# Shaping a nanobody against a GIY-YIG protein

A phenylalanine sits on a helix right beside a glycine, a broad aromatic ring next to a residue with no side chain. It belongs to our target, a GIY-YIG domain-containing protein from Bradyrhizobium.

Target sequence: MRGEPKAVKAKFGQLIRSPMVQFPNAGERLDVPRLQGVYIIYDPKGRVAHVGRTVRGKRGLHQRLSNHMQGKSSFVAKALDGKGSVLRGRYKYRFIEIKGNRLRAFLEAFAIGQLCPDHIGDGALLSE

Starting nanobody: QVQLVESGGGLVQAGGSLTLSCVASGRTSSLFAMGWFRQAPGKEREFVAAIILIVDITNYADSVKGRFTISRDDAKNTVYLQMNSLKPEETAVYYCAAARPGYYGMEEENADYWGQGTQVTVSS

A model of the two together, with the target as the first chain:
């Protein structure tokens, strides 16, 4: 019997308990480690807007969240009309470090199913 | 399609304890969280405690931390609120609430289902 379902569930618990952090205002630095992980983005009303993971970027979570703010992501393109600056000072995020690629992918999938974010891979279907 | 029924309310002396229960029925597999709110006479309904059902992660209002404990019995679809060291100002109608997925926590605005409430009266 594989222990992966239990490990994923335990990491989801850690993700949900992780600190909620506001996206930085214009001119402020994004204070996120350059590690591999899984993250949740919330809108100003606390709705789960997006769940994502890092894949290949050297700067990990920092690069991934920076890309969102710069409008360089499917999430921002579809959910925010390309305007990544809307995140600043208004949206919040939380994250955990997950070093293993497989566990990150499973945790992302589990979190998407549990949290039902407005944006998923098919994006527009949940933005009503 | 989810019904919530509270029980366990009543009269208690200050410093005393009560346990509230909330039984969920219907399409309970759709629920992400359950919790408790309260409304004192003449005041807005306020958050008390919540539990995220899949992982049993709890959250409490600051005013009740250390005195109240939320828990559940998954087999009975029941959530409990153990209230210790009760104060007269905690006299209120206590409401069970439940939410589907989509929000980071339980707020009054995102709760999808509500019970009818149970009265808790704390006498001085």
């Amino acid at each position: 019997m594989r222990g992966e379902p239990k490990a994923v569930k335990a990491k989801f618990g850690q993700l949900i308990r992780s600190p909620m952090v506001q996206f930085p205002n214009a001119g402020e630095r994004l204070d996120v480690p350059r590690l591999q992980g899984v993250y949740i983005i919330y809108d100003p009303k606390g709705r789960v807007a997006h769940v994502g993971r890092t894949v290949r970027g050297k700067r990990g979570l920092h690069q991934r969240l920076s890309n969102h703010m710069q409008g360089k992501s499917s999430f921002v393109a579809k959910a925010l009309d390309g305007k990544g600056s809307v995140l600043r000072g208004r949206y919040k995020y939380r994250f955990i470090e997950i070093k293993g690629n497989r566990l990150r992918a499973f945790l992302e999938a589990f979190a998407i199913g549990q949290l039902c974010p407005d944006h998923i891979g098919d994006g527009a279907l949940l933005s009503e | 399609q989810v019904q919530l029924v509270e029980s366990g309310g009543g009269l208690v002396q200050a410093g005393g304890s009560l346990t509230l229960s909330c039984v969920a029925s219907g399409r309970t597999s759709s629920l992400f969280a359950m919790g408790w709110f309260r409304q004192a006479p003449g005041k807005e309904r306020e958050f008390v405690a919540a539990i995220i059902l899949i992982v049993d992660i709890t959250n409490y209002a600051d005013s009740v931390k250390g005195r109240f404990t939320i828990s559940r019995d998954d087999a009975k679809n029941t959530v409990y609120l153990q209230m210790n060291s009760l104060k007269p100002e905690e006299t209120a109608v206590y409401y069970c609430a439940a939410a589907r997925p989509g929000y980071y926590g339980m707020e009054e605005e995102n709760a999808d289902y509500w019970g009818q409430g149970t009265q808790v009266t704390v006498s001085s």

Each round mutates the best design so far, called the template. Structures and binding effects alike are computed, and none has been tested in the lab. Residues are numbered sequentially along each chain, without an antibody numbering scheme.

## The nanobody's three binding loops

Round 1. What do V55L and I57P in CDR2 do alongside G102Y and Y104Q in CDR3?

Prediction: The variant ranks lower. Adding proline and removing glycine both restrict a backbone, but neither design has a reliable placement on the target, so contacts offer no explanation.

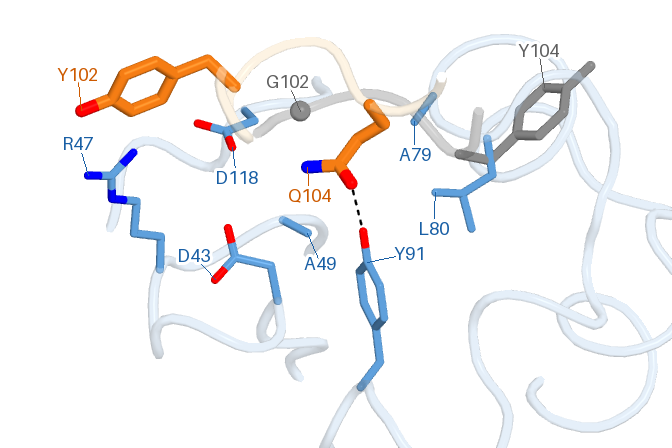
Y104Q and G102Y near target Asp43, Arg47, Ala49, Ala79, Leu80, Tyr91 and Asp118, with the old binder overlaid on the new pose (old side chains gray, new orange, target blue). These views use one predicted model apiece and draw its polar contacts as dashes; some don't hold up in repeat predictions, and the text doesn't count them.

Round 2. How about F32Y in CDR1, with I57V, P101D and Y104F?

Prediction: The calculation disfavors this set. It keeps both rings aromatic and adds a negative charge to CDR3, and the binding mode stays uncertain.

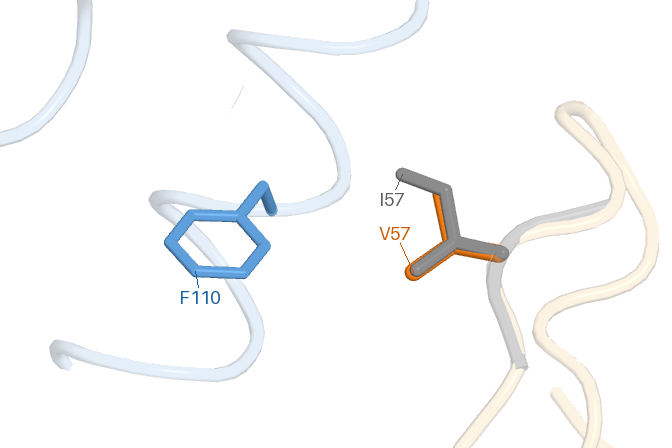
I57V near target Phe110, with the old binder overlaid on the new pose.

Round 3. What does Y103N do in CDR3?

Prediction: A weaker binder is expected. A small amide replaces a large ring, with no trustworthy pose to show what is lost.

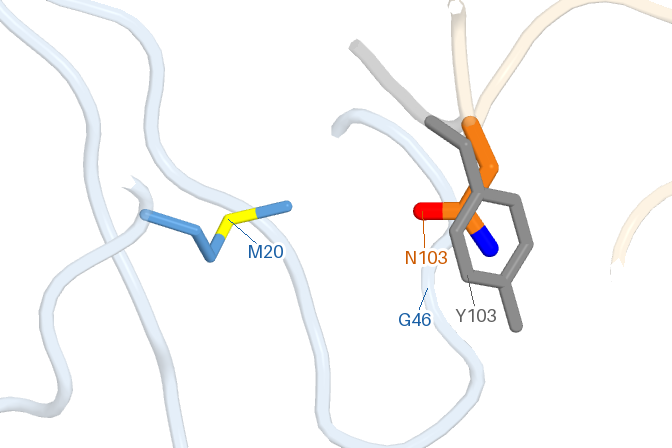
Y103N near target Met20 and Gly46, with the old binder overlaid on the new pose.

Round 4. And Y103L, at the same position?

Prediction: It also ranks lower. Leucine is hydrophobic but lacks tyrosine's flat face, and the docking remains unresolved.

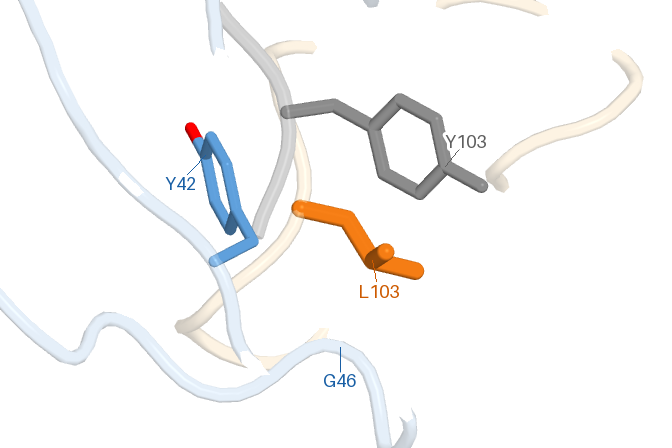
Y103L near target Tyr42 and Gly46, with the old binder overlaid on the new pose.

Round 5. How does F32L fare in CDR1?

Prediction: It is predicted to be damaging. Losing the ring may cost packing surface, though the complex is too uncertain to tell.

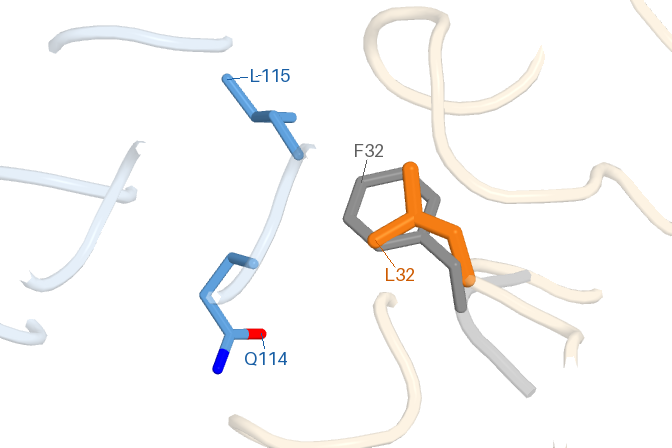
F32L beside target Gln114 and Leu115.

Round 6. What follows from V55A in CDR2?

Prediction: The design ranks lower. Alanine strips away valine's branches, again without a dependable pose. The starting nanobody remains the template.

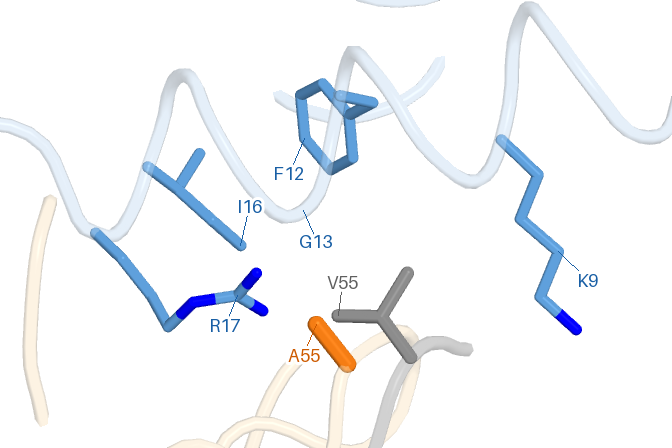
V55A with target Lys9, Phe12, Gly13, Ile16 and Arg17.

## CDR3 and the target's strands and loops

Round 7. What happens with Y104V?

Prediction: This is expected to be a far stronger binder, and it becomes the template. Where the tyrosine design has no clear placement, the binder's Val104 rests against target Ile16 and Tyr42, between a helix and a strand. A compact hydrophobic side chain plausibly fits a space too tight for a ring.

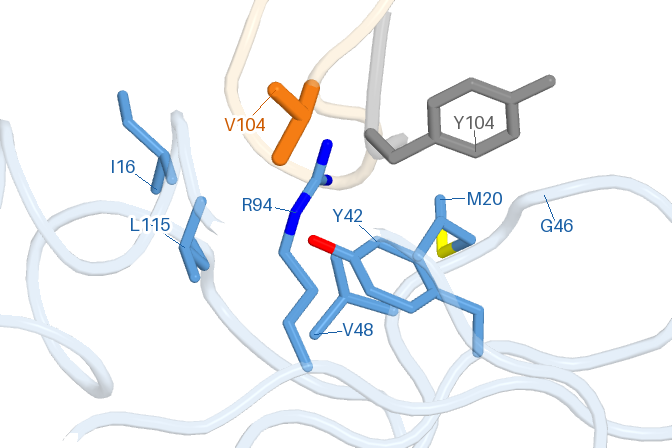
Y104V among target Ile16, Met20, Tyr42, Gly46, Val48, Arg94 and Leu115.

Round 8. What does G105E do next door?

Prediction: The calculation favors it, and it joins the template. The glycine has no lasting contact with the target, whereas Glu105 forms a salt bridge with target Arg94. Glutamate offers both reach and a complementary charge, which likely explains the gain.

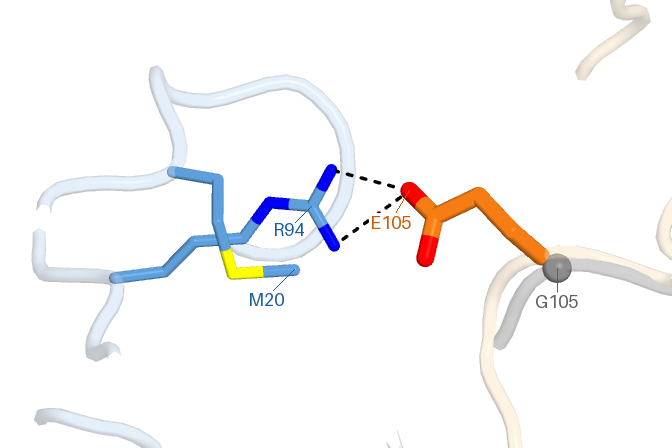
G105E with target Met20 and Arg94.

Round 9. What if P101Y, G102W, Y103N and V104W arrive together?

Prediction: The variant ranks far lower, and its placement becomes uncertain. In the template, Pro101 leans on target Leu115 and Cys116, Tyr103 on Gly46 and Arg47, and Val104 on Ile16 and Tyr42. The backbone of binder Gly102 hydrogen bonds to target Arg47 and to the backbones of Val48 and Leu115. Such a close approach probably leaves little room for added bulk, though no single mutation can be blamed.

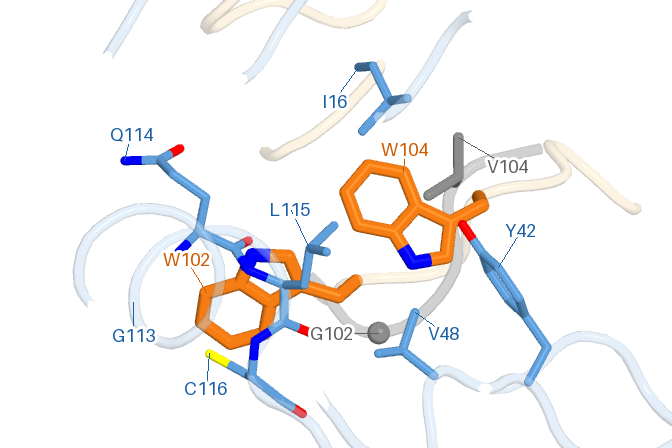
V104W and G102W overlaid on the earlier pose, with target Ile16, Tyr42, Val48 and Gly113 through Cys116.

Round 10. How does Y103L fare on the current template?

Prediction: A much weaker binder is expected. Tyr103 lies against target Gly46 and Arg47, which leucine only grazes. A flat ring can cover the exposed backbone at a glycine and lie along an arginine, and leucine's branched shape seems a poor substitute.

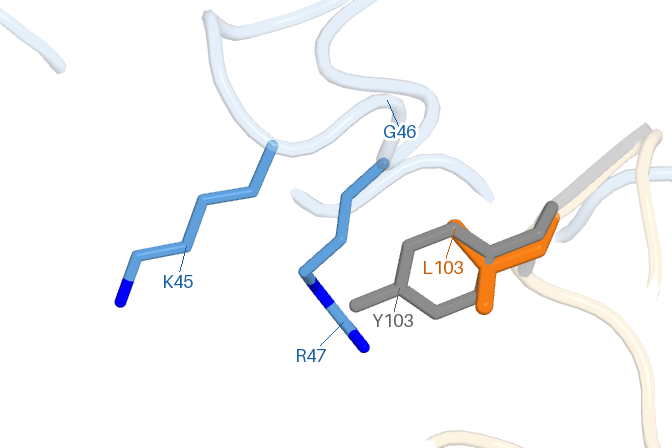
Y103L beside target Lys45, Gly46 and Arg47.

## CDR2 and the target's helices

Round 11. What is the effect of D56G?

Prediction: It is predicted to be tolerated, leaving the template unchanged. Neither aspartate nor glycine holds a persistent target contact, so this charge appears to contribute little.

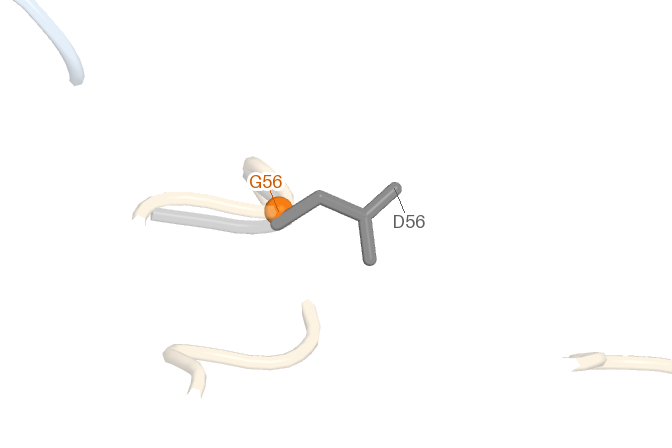
D56G, with no target residue close enough to draw.

Round 12. What about I57V?

Prediction: The ranking hardly moves, and the mutation is not kept. Valine is one carbon smaller but meets the same target residues, Gly13, Ile16 and Arg17. Binder Val55 also gains packing against target Phe12 and Gly13, without a clear benefit.

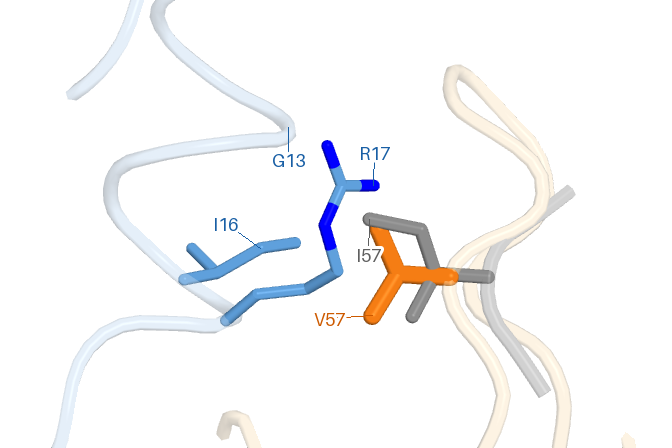
I57V against target Gly13, Ile16 and Arg17.

Round 13. How does I52V compare with the template?

Prediction: It ranks about level, so the template stands. Either side chain reaches target Ile16, suggesting that the extra carbon is dispensable. Binder Phe32 picks up a contact with target Phe12.

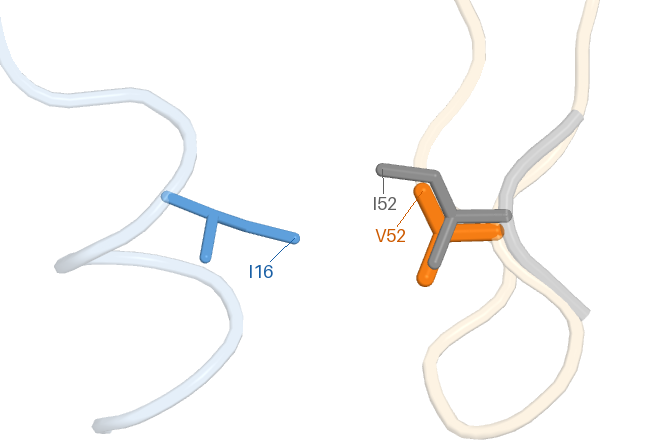
I52V beside target Ile16.

Round 14. What comes of I54V?

Prediction: The calculation is indifferent, and the template stays. Ile54 touches target Lys9, Phe12 and Gln114, with a backbone hydrogen bond to Lys9. Valine gives up Lys9, keeps Phe12 and Gln114, and adds Phe110, an exchange that may roughly balance.

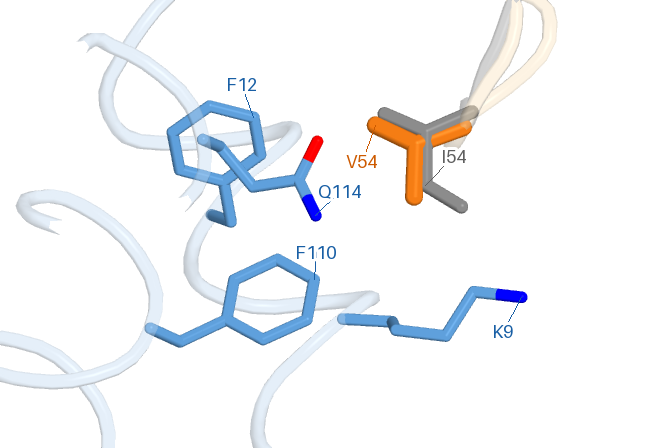
I54V with target Lys9, Phe12, Phe110 and Gln114.

## Across the loop and helix contacts

Round 15. Back in CDR3, what does Y103T do?

Prediction: It is predicted to be damaging. Threonine keeps tyrosine's contact with target Arg47 but loses Gly46. With leucine and asparagine also disfavored here, the ring's breadth seems to matter more than hydrophobicity or a hydroxyl alone.

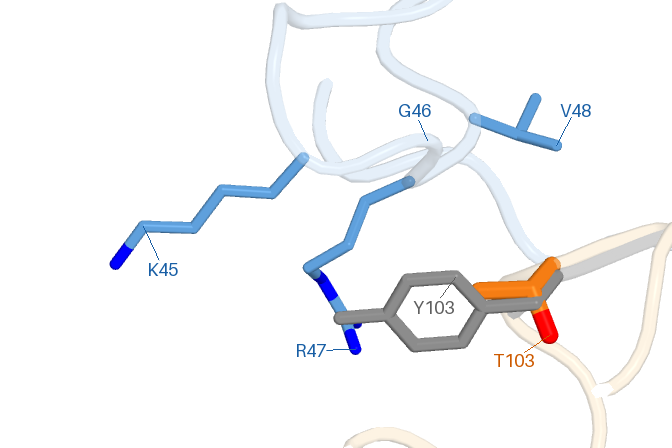
Y103T beside target Lys45, Gly46, Arg47 and Val48.

Round 16. What happens when I52V, I54V, I57V and R100K are combined?

Prediction: The design ranks higher and becomes the template. Val52 retains target Ile16, and Val57 retains Gly13, Ile16 and Arg17. Val54 keeps Phe12 and Gln114 but loses the packing and hydrogen bond with Lys9. Elsewhere, binder Phe32 gains target Phe12, and binder Val55 gains Phe12 and Gly13.

The shorter side chains may let their neighbors settle against the helix. Yet each valine is neutral alone, and R100K is never tried separately, so the credit cannot be assigned. Neither arginine nor lysine at binder position 100 steadily touches the target.

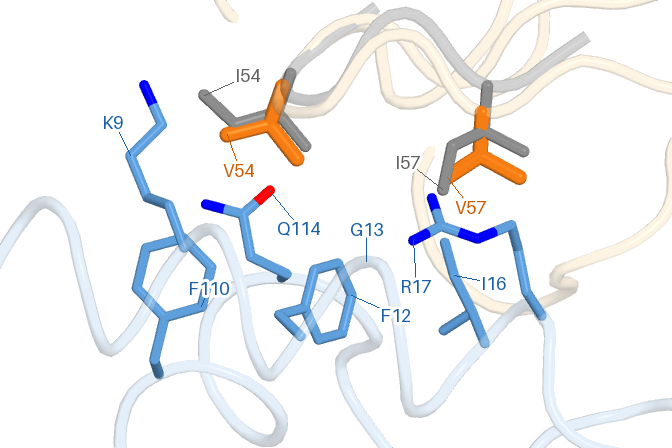
I54V and I57V with target Lys9, Phe12, Gly13, Ile16, Arg17, Phe110 and Gln114.

Round 17. What happens when F32N, V54N, P101Q and Y103E are combined?

Prediction: The calculation strongly disfavors them, and no reliable pose remains. In the template, Phe32 meets target Phe12, Gln114 and Leu115, while Val54 shares Phe12 and Gln114. Pro101 covers target Leu115 and Cys116, and Tyr103 covers Gly46 and Arg47. Polar groups are costly to bury and probably undermine this packing, though their separate effects are unknown.

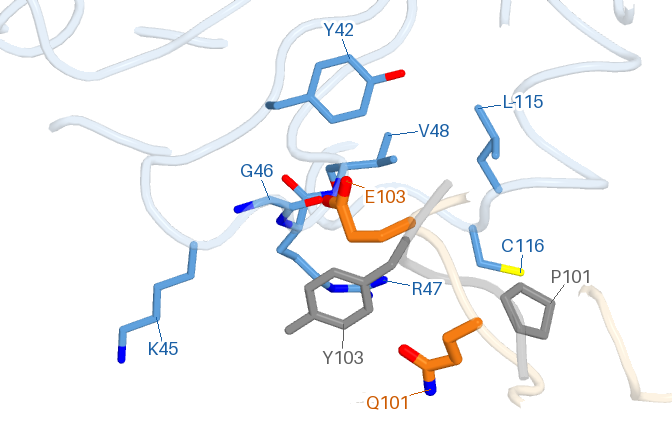
Y103E and P101Q overlaid on the earlier pose, with target Tyr42, Lys45 through Val48, Leu115 and Cys116.

## The whole interface

The best design comes from round 16 and carries I52V, I54V, I57V, R100K, Y104V and G105E. It ranks far above the start, with a confidently predicted interface.

Final sequence: QVQLVESGGGLVQAGGSLTLSCVASGRTSSLFAMGWFRQAPGKEREFVAAIVLVVDVTNYADSVKGRFTISRDDAKNTVYLQMNSLKPEETAVYYCAAAKPGYVEMEEENADYWGQGTQVTVSS

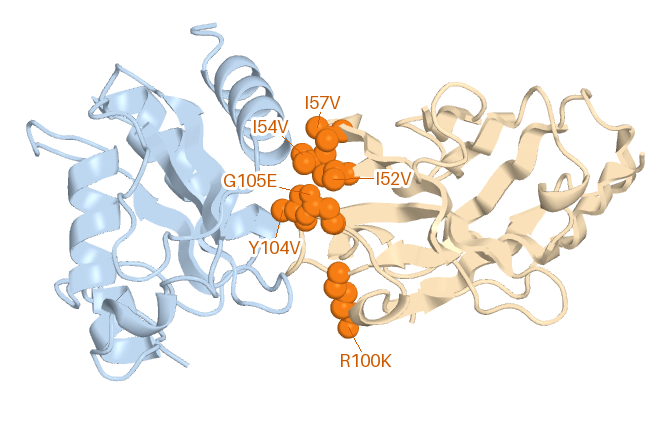
The final complex, with the target pale blue, the binder pale orange and side chains that differ from the start as orange spheres.

In CDR3, the predictions favor a compact hydrophobic residue at binder position 104 against target Ile16 and Tyr42, and an acidic one at 105 facing Arg94. They also favor keeping Tyr103's ring over target Gly46 and Arg47. Binder Pro101 and Gly102 supply close packing and backbone hydrogen bonds, although neither is mutated alone.

Along the target's helices, the calculation prefers binder Phe32 and a hydrophobic cluster at 52, 54, 55 and 57, all valines in the best design, which also carries Lys100. The changes to avoid are removing the ring at 32 or 103, trimming 55 to alanine, crowding CDR3 with several bulky residues, and turning the packing positions polar all at once.